User: What chemical problem does this site on the bacterial nucleoid-associated protein GX138_07525 pose for a nanobody?

Expert: Exposed valines lie among acidic side chains on a sheet and the adjoining helix, so a binder must cover nonpolar surface while accommodating the charges around it. All structures and binding effects here are computed, and none has been checked by experiment.

User: These are the sequences, each numbered sequentially, without an antibody scheme.

Target: MRGGRNKGFPRSGGNNMQQLLKQAQKMQEQMQTDMVRLEEEMKVKTVEASVGGGAVTVVFNGQRELVDLQIQPEVIDPEDTEMLQDLLTAAINEGLRQAKEMYDQEMEKVSGSLKMPGGIF

Starting nanobody: QVQLVESGGGLVQAGGSLRLSCAASGRTSSIRGMGWFRQAPGKEREFVAVVYWGGSRIDYAHSVKGRFTISRDNAKNTVYLQMNSLKPEDTAVYYCAVRLRLGPGEYAGYWGQGTQVTVSS

Predicted structure:
């Protein structure tokens, strides 16, 4: 519990403490600004993953949202739905991995001097 | 190849509105998304709004959400940016951008020439 004020002790550091609090606030505000910019950029930066020699391609943005999907007609076979399911699963997982990697790399640039953990999702 | 022509920029008082247009011509059947970016003097180009054809996904930068609306006219391969409640901070050159699907797993992006928007206080 913070007690009452000690009248007899120095006030030195009052201006220094206020100055340190302003510096800490300014650092926090800059980090928040950089993070907002990063998140907005991740809405439009994309990665593409293809499997089966181009049979299936997925495009994810840096926020791990699927923004495009291509399936070549040659792999659409009602007699073999398992093949298409496997191709889609592989493409989606690889696309998600690449999107996370891109996000982590961009986060590292923003926090280059502050070391941010990768995989913030 | 796709050519982009932006129009609708100009000078407007704070609180006013403008509507930007971006018309695409050429190989427009390859278009999978279009968007708007802006660059104020002395600043880096920043994301404003995007619409992706796949799933009809729309996203906005935080600073414009609720004030700007992106829309598209598929018949004319044109996107619009309705900008309401404009602020001096919205002053910038606004660039249209397009994302093309060129083939299996192959994508490219292009910028327009830009249109100036100036918001006076």
């Amino acid at each position: 519990m913070r007690g009452g004020r000690n009248k007899g002790f120095p006030r030195s550091g009052g201006n220094n403490m206020q100055q340190l609090l302003k510096q800490a606030q300014k650092m926090q505000e800059q980090m928040q600004t950089d993070m907002v910019r990063l998140e907005e950029e991740m809405k439009v930066k994309t990665v593409e993953a293809s499997v089966g020699g181009g049979a299936v391609t997925v495009v994810f943005n840096g926020q791990r949202e699927l923004v495009d999907l291509q399936i070549q007609p040659e792999v659409i076979d009602p007699e073999d739905t398992e093949m298409l399911q496997d191709l889609l699963t592989a493409a989606i997982n690889e696309g998600l991995r690449q999107a996370k990697e891109m996000y982590d790399q961009e986060m590292e640039k923003v926090s280059g001097s502050l070391k941010m953990p990768g995989g913030i999702f | 190849q796709v050519q982009l022509v932006e129009s609708g920029g100009g000078l407007v008082q704070a609180g006013g509105s403008l509507r930007l247009s971006c018309a695409a011509s050429g190989r427009t059947s390859s278009i999978r998304g279009m968007g708007w970016f802006r660059q104020a003097p002395g600043k880096e180009r920043e994301f404003v709004a995007v619409v992706y054809w796949g799933g009809s996904r729309i996203d906005y930068a935080h600073s414009v959400k609720g004030r700007f609306t992106i829309s598209r006219d598929n018949a004319k391969n044109t996107v619009y940016l309705q900008m309401n409640s404009l602020k001096p901070e919205d002053t910038a050159v606004y660039y249209c951008a397009v994302r093309l699907r060129l083939g299996p797993g192959e994508y490219a992006g292009y910028w327009g020439q830009g249109t100036q928007v100036t918001v006076s206080s």

How do they meet?

Expert: The binder's framework and CDR2 rest against target Lys43 and Val44. Binder Arg32 and Arg101 pair with target Asp68, Arg57 with target Glu65, and Arg99 with target Glu48. Each mutant is compared with the parent sequence, the best design up to that point.

User: What does V50E/R99Y do?

Expert: It is expected to reduce affinity sharply, and no reliable complex emerges. In the parent, CDR2 Val50 lies against target Val44, while CDR3 Arg99 hydrogen-bonds to target Thr46 and pairs with Glu48. Putting a charge beside a valine and removing a salt bridge could both be costly.

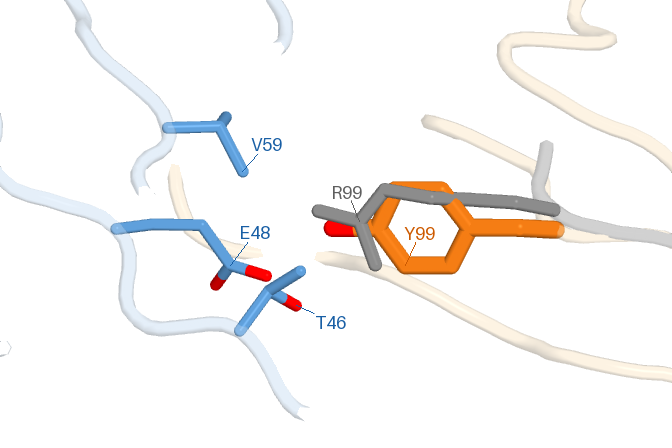
R99Y overlaid on the parent pose near target Thr46, Glu48 and Val59, with the old side chain gray, the new one orange and target residues blue. These views use one predicted model apiece and draw its polar contacts as dashes; the description keeps to bonds found in a majority of the models.

User: What about G33A/G54S?

Expert: This mutant ranks higher and becomes the parent sequence. In CDR1, Gly33 has no lasting contact, whereas Ala33 grazes the target's terminal Phe121. In CDR2, Gly54 only brushes target Val67, whereas Ser54 rests on target Asp68. Either small side chain may improve the fit or steady its loop.

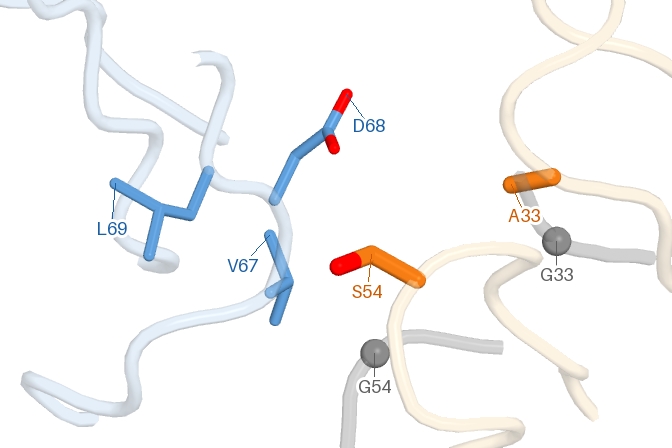
G54S and G33A, with target Val67, Asp68 and Leu69.

User: How does Y52V/G109E fare?

Expert: Predicted binding is much weaker, and the placement is uncertain. CDR2 Tyr52 covers target Val67 and hydrogen-bonds to the backbone of target Lys43; valine is shorter and has no hydroxyl. CDR3 Gly109 has no persistent contact, though replacing it could affect the loop.

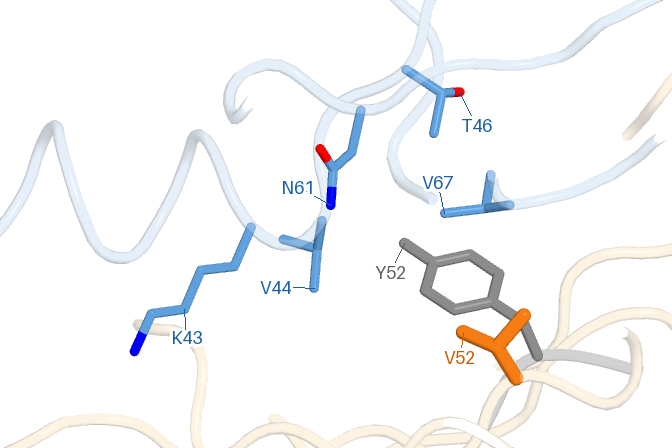
Y52V beside target Lys43, Val44, Thr46, Asn61 and Val67.

User: And Y52S/G109Q, at the same positions?

Expert: That is computed to be strongly unfavorable, again without a dependable pose. Serine has a hydroxyl but lacks the ring's reach and surface. Losing binder Tyr52 is a plausible common cause, although both mutants also replace Gly109.

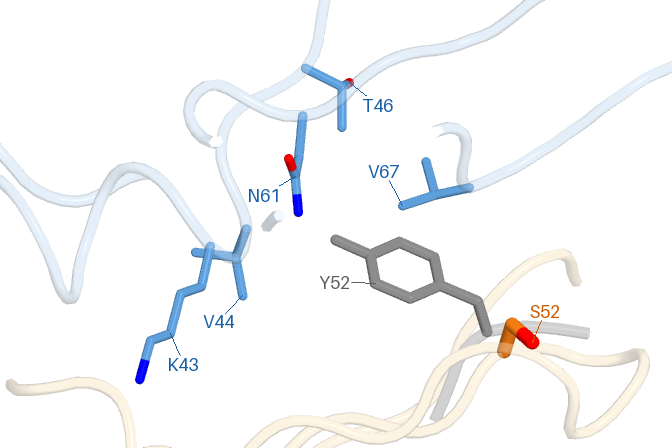
Y52S overlaid on the parent pose near target Lys43, Val44, Thr46, Asn61 and Val67.

User: What happens with S54D/A97P?

Expert: The pair is predicted to be highly deleterious, leaving the binding mode unresolved. Aspartate replacing binder Ser54 would face the like charge of target Asp68. Ala97, at the base of CDR3, contacts target Phe121 in the parent, and proline there could distort the backbone.

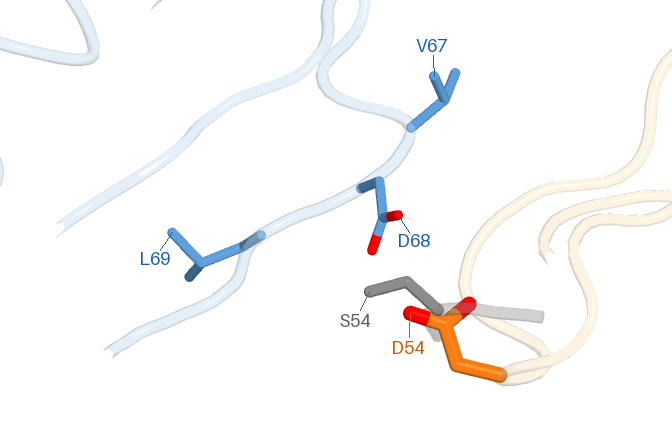
S54D overlaid on the parent pose near target Val67, Asp68 and Leu69.

User: How does A33R/R101Y compare?

Expert: It ranks far lower, with no trustworthy pose. Arginine may be too bulky where binder Ala33 just reaches target Phe121. CDR3 Arg101 now lies against target Gln70 and hydrogen-bonds to it, an arrangement that a rigid tyrosine may not reproduce.

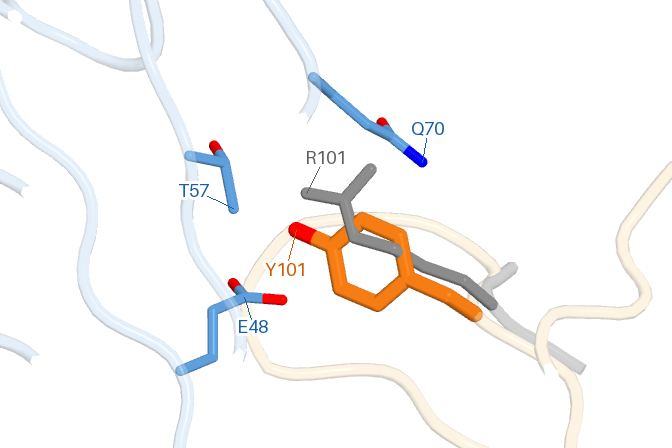
R101Y overlaid on the parent pose near target Glu48, Thr57 and Gln70.

User: What is the effect of R57Y/G109D?

Expert: It is expected to enhance affinity, and both mutations carry forward. CDR2 Arg57, which in this parent hydrogen-bonds to the backbone of target Leu66, gives way to a ring lying across target Glu65 and Val67. The pose shifts: binder Arg32 gains target Gln70, binder Phe37 and Val50 leave target Phe121, and Val50 also leaves target Val44.

Binder Asp109 makes no lasting contact, so the ring is the likelier contributor, though it is not isolated. Gly109 is evidently replaceable, which strengthens the suspicion that the earlier Tyr52 mutants suffer from losing their ring.

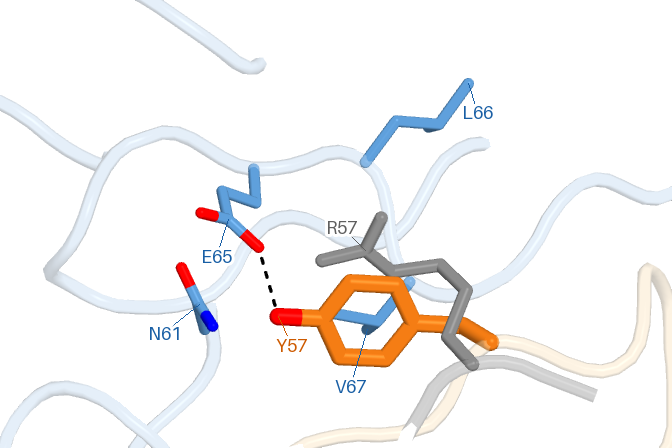
R57Y beside target Asn61, Glu65, Leu66 and Val67.

User: What does Y52W/S56N/R101S/P104V give?

Expert: Predicted binding is stronger, making this the new parent sequence. Binder Tyr52 by now contacts target Val67 and Asp68, and the broader tryptophan also spans target Thr46 and Val59. CDR2 position 56 stays clear of the target.

In CDR3, Ser101 gives up the arginine's current salt bridge with target Glu48 and only skims Gln70. Pro104 grazes target Glu48, whereas Val104 settles against target Gly54. Binder Gly105 and Tyr107 lose hydrogen bonds to target Glu48, but Tyr107 gains contact with target Val59 and a hydrogen bond to Gln70. Better nonpolar coverage may outweigh the polar losses, though no mutation can be credited alone.

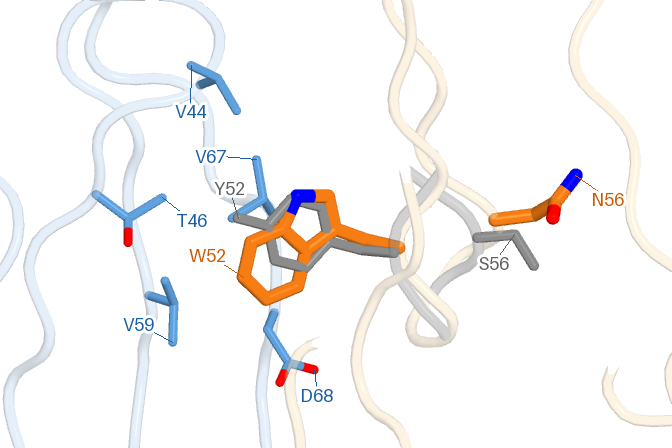
Y52W and S56N, with target Val44, Thr46, Val59, Val67 and Asp68.

User: What about W52S/Y107H?

Expert: This is computed to be very unfavorable, and the complex is poorly defined. Serine cannot cover the patch beneath binder Trp52, and histidine is smaller and more polar than binder Tyr107, which lies on target Glu48 and Val59 and bonds to Gln70. Both mutations probably expose target Val59.

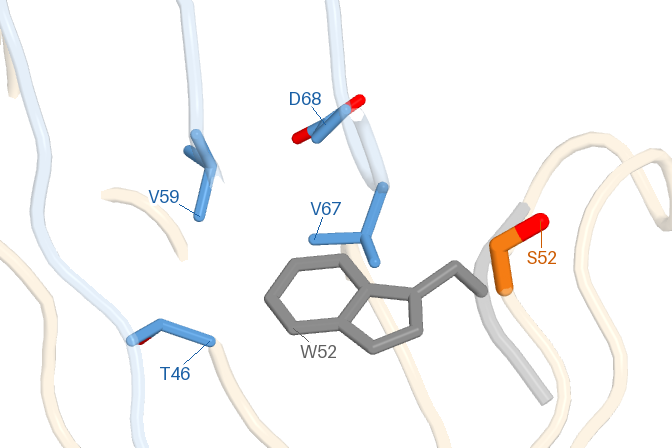
W52S overlaid on the parent pose near target Thr46, Val59, Val67 and Asp68.

User: How does S54I/S101F do?

Expert: It is expected to reduce affinity greatly. Binder Ser54 rests on target Asp68 and Ser101 skims target Gln70, but neither replacement holds a contact. The pose moves, and binder Trp52 loses target Val59. These polar surroundings may not accommodate bulky hydrophobic groups.

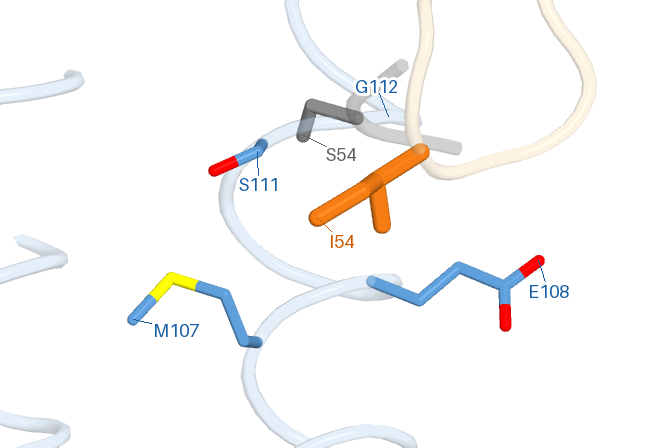
S54I, with the parent binder overlaid on the mutant pose, near target Met107, Glu108, Ser111 and Gly112.

User: And R32S/Y57N/V104I/Y107R?

Expert: The mutant ranks much lower. In CDR1, Ser32 loses the arginine's salt bridge to target Asp68 and its contact with Gln70. Binder Asn57 trades the ring's coverage of target Glu65 and Val67 for a hydrogen bond to the Leu66 backbone. Binder Ile104 still meets target Gly54, while Arg107 pairs with target Glu48 but leaves Val59 and Gln70.

Elsewhere, binder Ser54 and Gly105 gain hydrogen bonds to target Asp68 and Glu48, respectively, but binder Asp59 approaches the like-charged target Glu65, and Trp52 slips off target Val59 and Asp68. The new polar bonds apparently cannot make up for these costs.

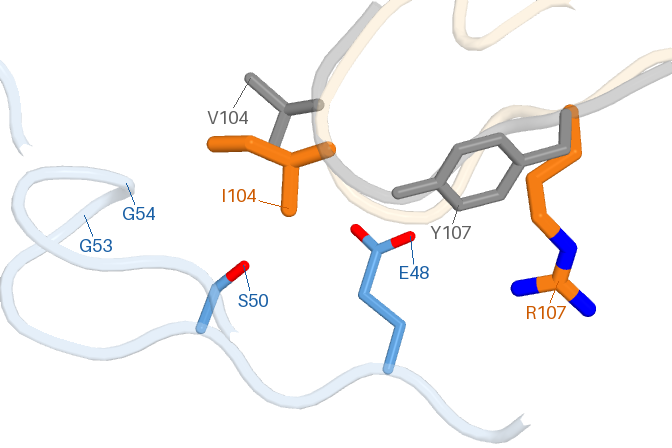
Y107R and V104I, with the parent binder overlaid on the mutant pose, near target Glu48, Ser50, Gly53 and Gly54.

User: What is predicted for R32T/S54A?

Expert: Much weaker binding, with no settled pose. Threonine lacks the charge and length with which binder Arg32 engages target Asp68 and Gln70, and alanine removes the hydroxyl of binder Ser54 beside Asp68. Since earlier parents manage with glycine at 54, the arginine seems the larger loss.

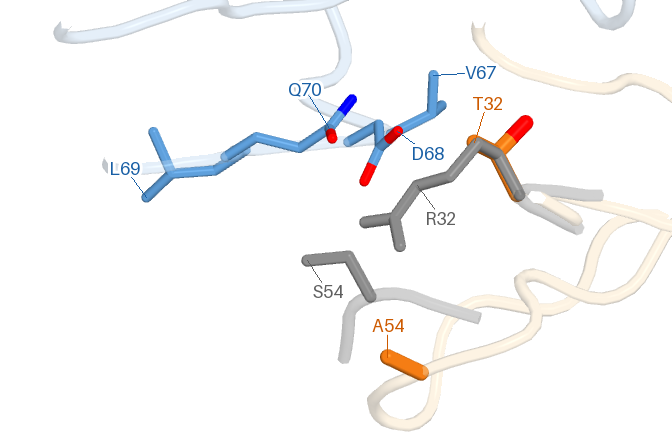
R32T and S54A overlaid on the parent pose near target Val67, Asp68, Leu69 and Gln70.

User: How about W52S/S54G/V104P/Y107W?

Expert: It is predicted to be severely deleterious, and its docking is unreliable. Binder Gly54 and Pro104 restore starting residues, giving up the side chains that meet target Asp68 and Gly54. Binder Trp107 remains aromatic but lacks tyrosine's hydroxyl. Removing the Trp52 ring is the recurring suspect, so tryptophan at 107 cannot be judged separately.

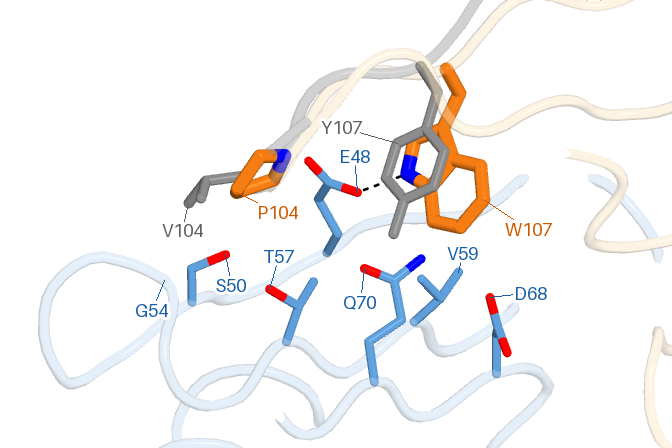
Y107W and V104P, with target Glu48, Ser50, Gly54, Thr57, Val59, Asp68 and Gln70.

User: What does R32H/D59E/R99Y/Y107H do?

Expert: Predicted binding is far weaker, and no convincing complex forms. Mostly neutral histidine and tyrosine are poor substitutes for binder Arg32 and Arg99 opposite target Asp68 and Glu48, while binder His107 offers less cover for target Val59. CDR2 Asp59 only brushes target Lys43, so its contacts say little about glutamate there.

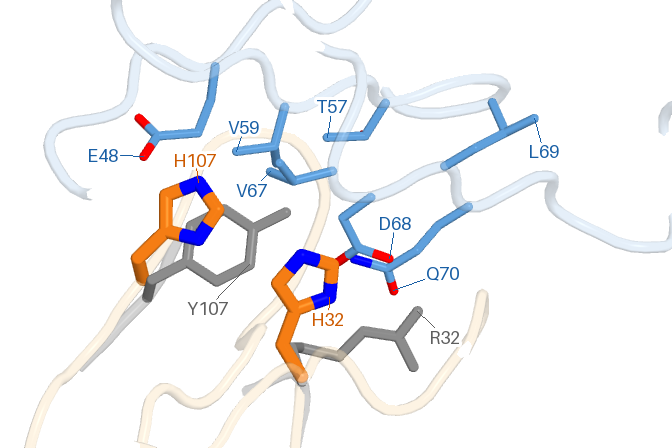
Y107H and R32H overlaid on the parent pose near target Glu48, Thr57, Val59, Val67, Asp68, Leu69 and Gln70.

User: And R32Y/W52R/Y57F/Y107L?

Expert: It ranks far below the parent, with an indeterminate pose. Binder Tyr32 cannot form the salt bridge to target Asp68, Arg52 would bring charge onto target Val59 and Val67, and the Leu107 side chain cannot hydrogen-bond to target Gln70. Binder Phe57 keeps its ring, but any effect is masked by the other mutations.

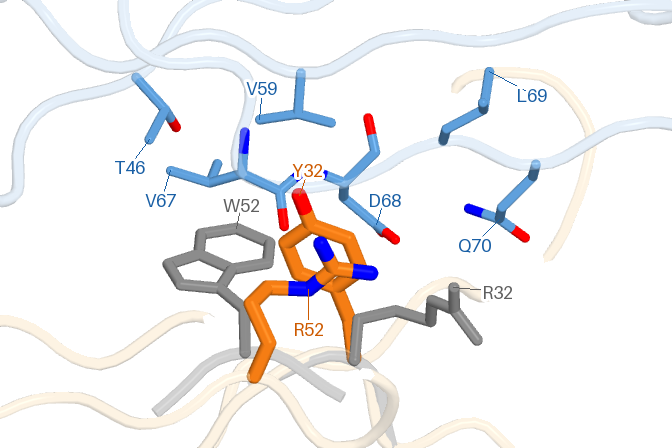
W52R and R32Y overlaid on the parent pose near target Thr46, Val59, Val67, Asp68, Leu69 and Gln70.

User: Which design ranks highest overall?

Expert: The one carrying G33A/Y52W/G54S/S56N/R57Y/R101S/P104V/G109D. Its predicted binding is much stronger than the starting nanobody's, and its interface is modelled with confidence.

Final sequence: QVQLVESGGGLVQAGGSLRLSCAASGRTSSIRAMGWFRQAPGKEREFVAVVWWSGNYIDYAHSVKGRFTISRDNAKNTVYLQMNSLKPEDTAVYYCAVRLSLGVGEYADYWGQGTQVTVSS

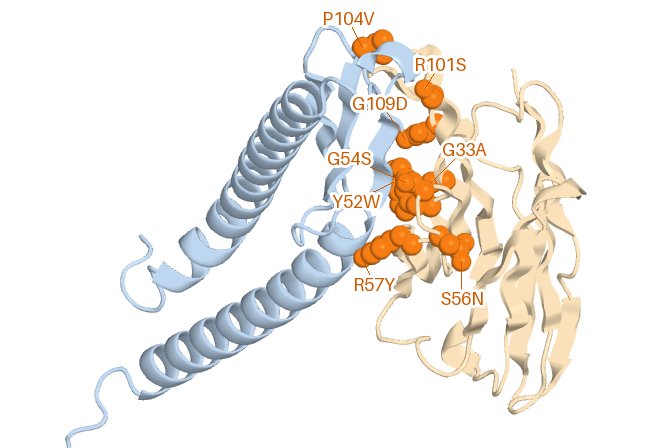
The final complex, with the target pale blue, the binder pale orange and side chains that differ from the start as orange spheres.

User: What does this target want from a binder?

Expert: The predictions favor aromatic cover for its valines: binder Trp52 over target Val59 and Val67, Tyr57 over target Glu65 and Val67, and Tyr107 over target Val59 with a hydrogen bond to Gln70. Around these, they favor arginines at binder positions 32 and 99 opposite target Asp68 and Glu48, small serines at 54 and 101, and valine at 104 against the target's glycine loop.

The framework supports this arrangement, with binder Phe37 and Phe47 on target Val44, backbone hydrogen bonds from binder Tyr60 and His62 to target Lys43 and Glu40, and binder Glu44 paired with target Arg37.

Because the mutations come in groups, each preference is an inference. The predictions argue against small or charged residues at binder position 52, acidic or bulky ones at 54, removing Arg32 or Arg99, and trading aromatic coverage for extra polar bonds.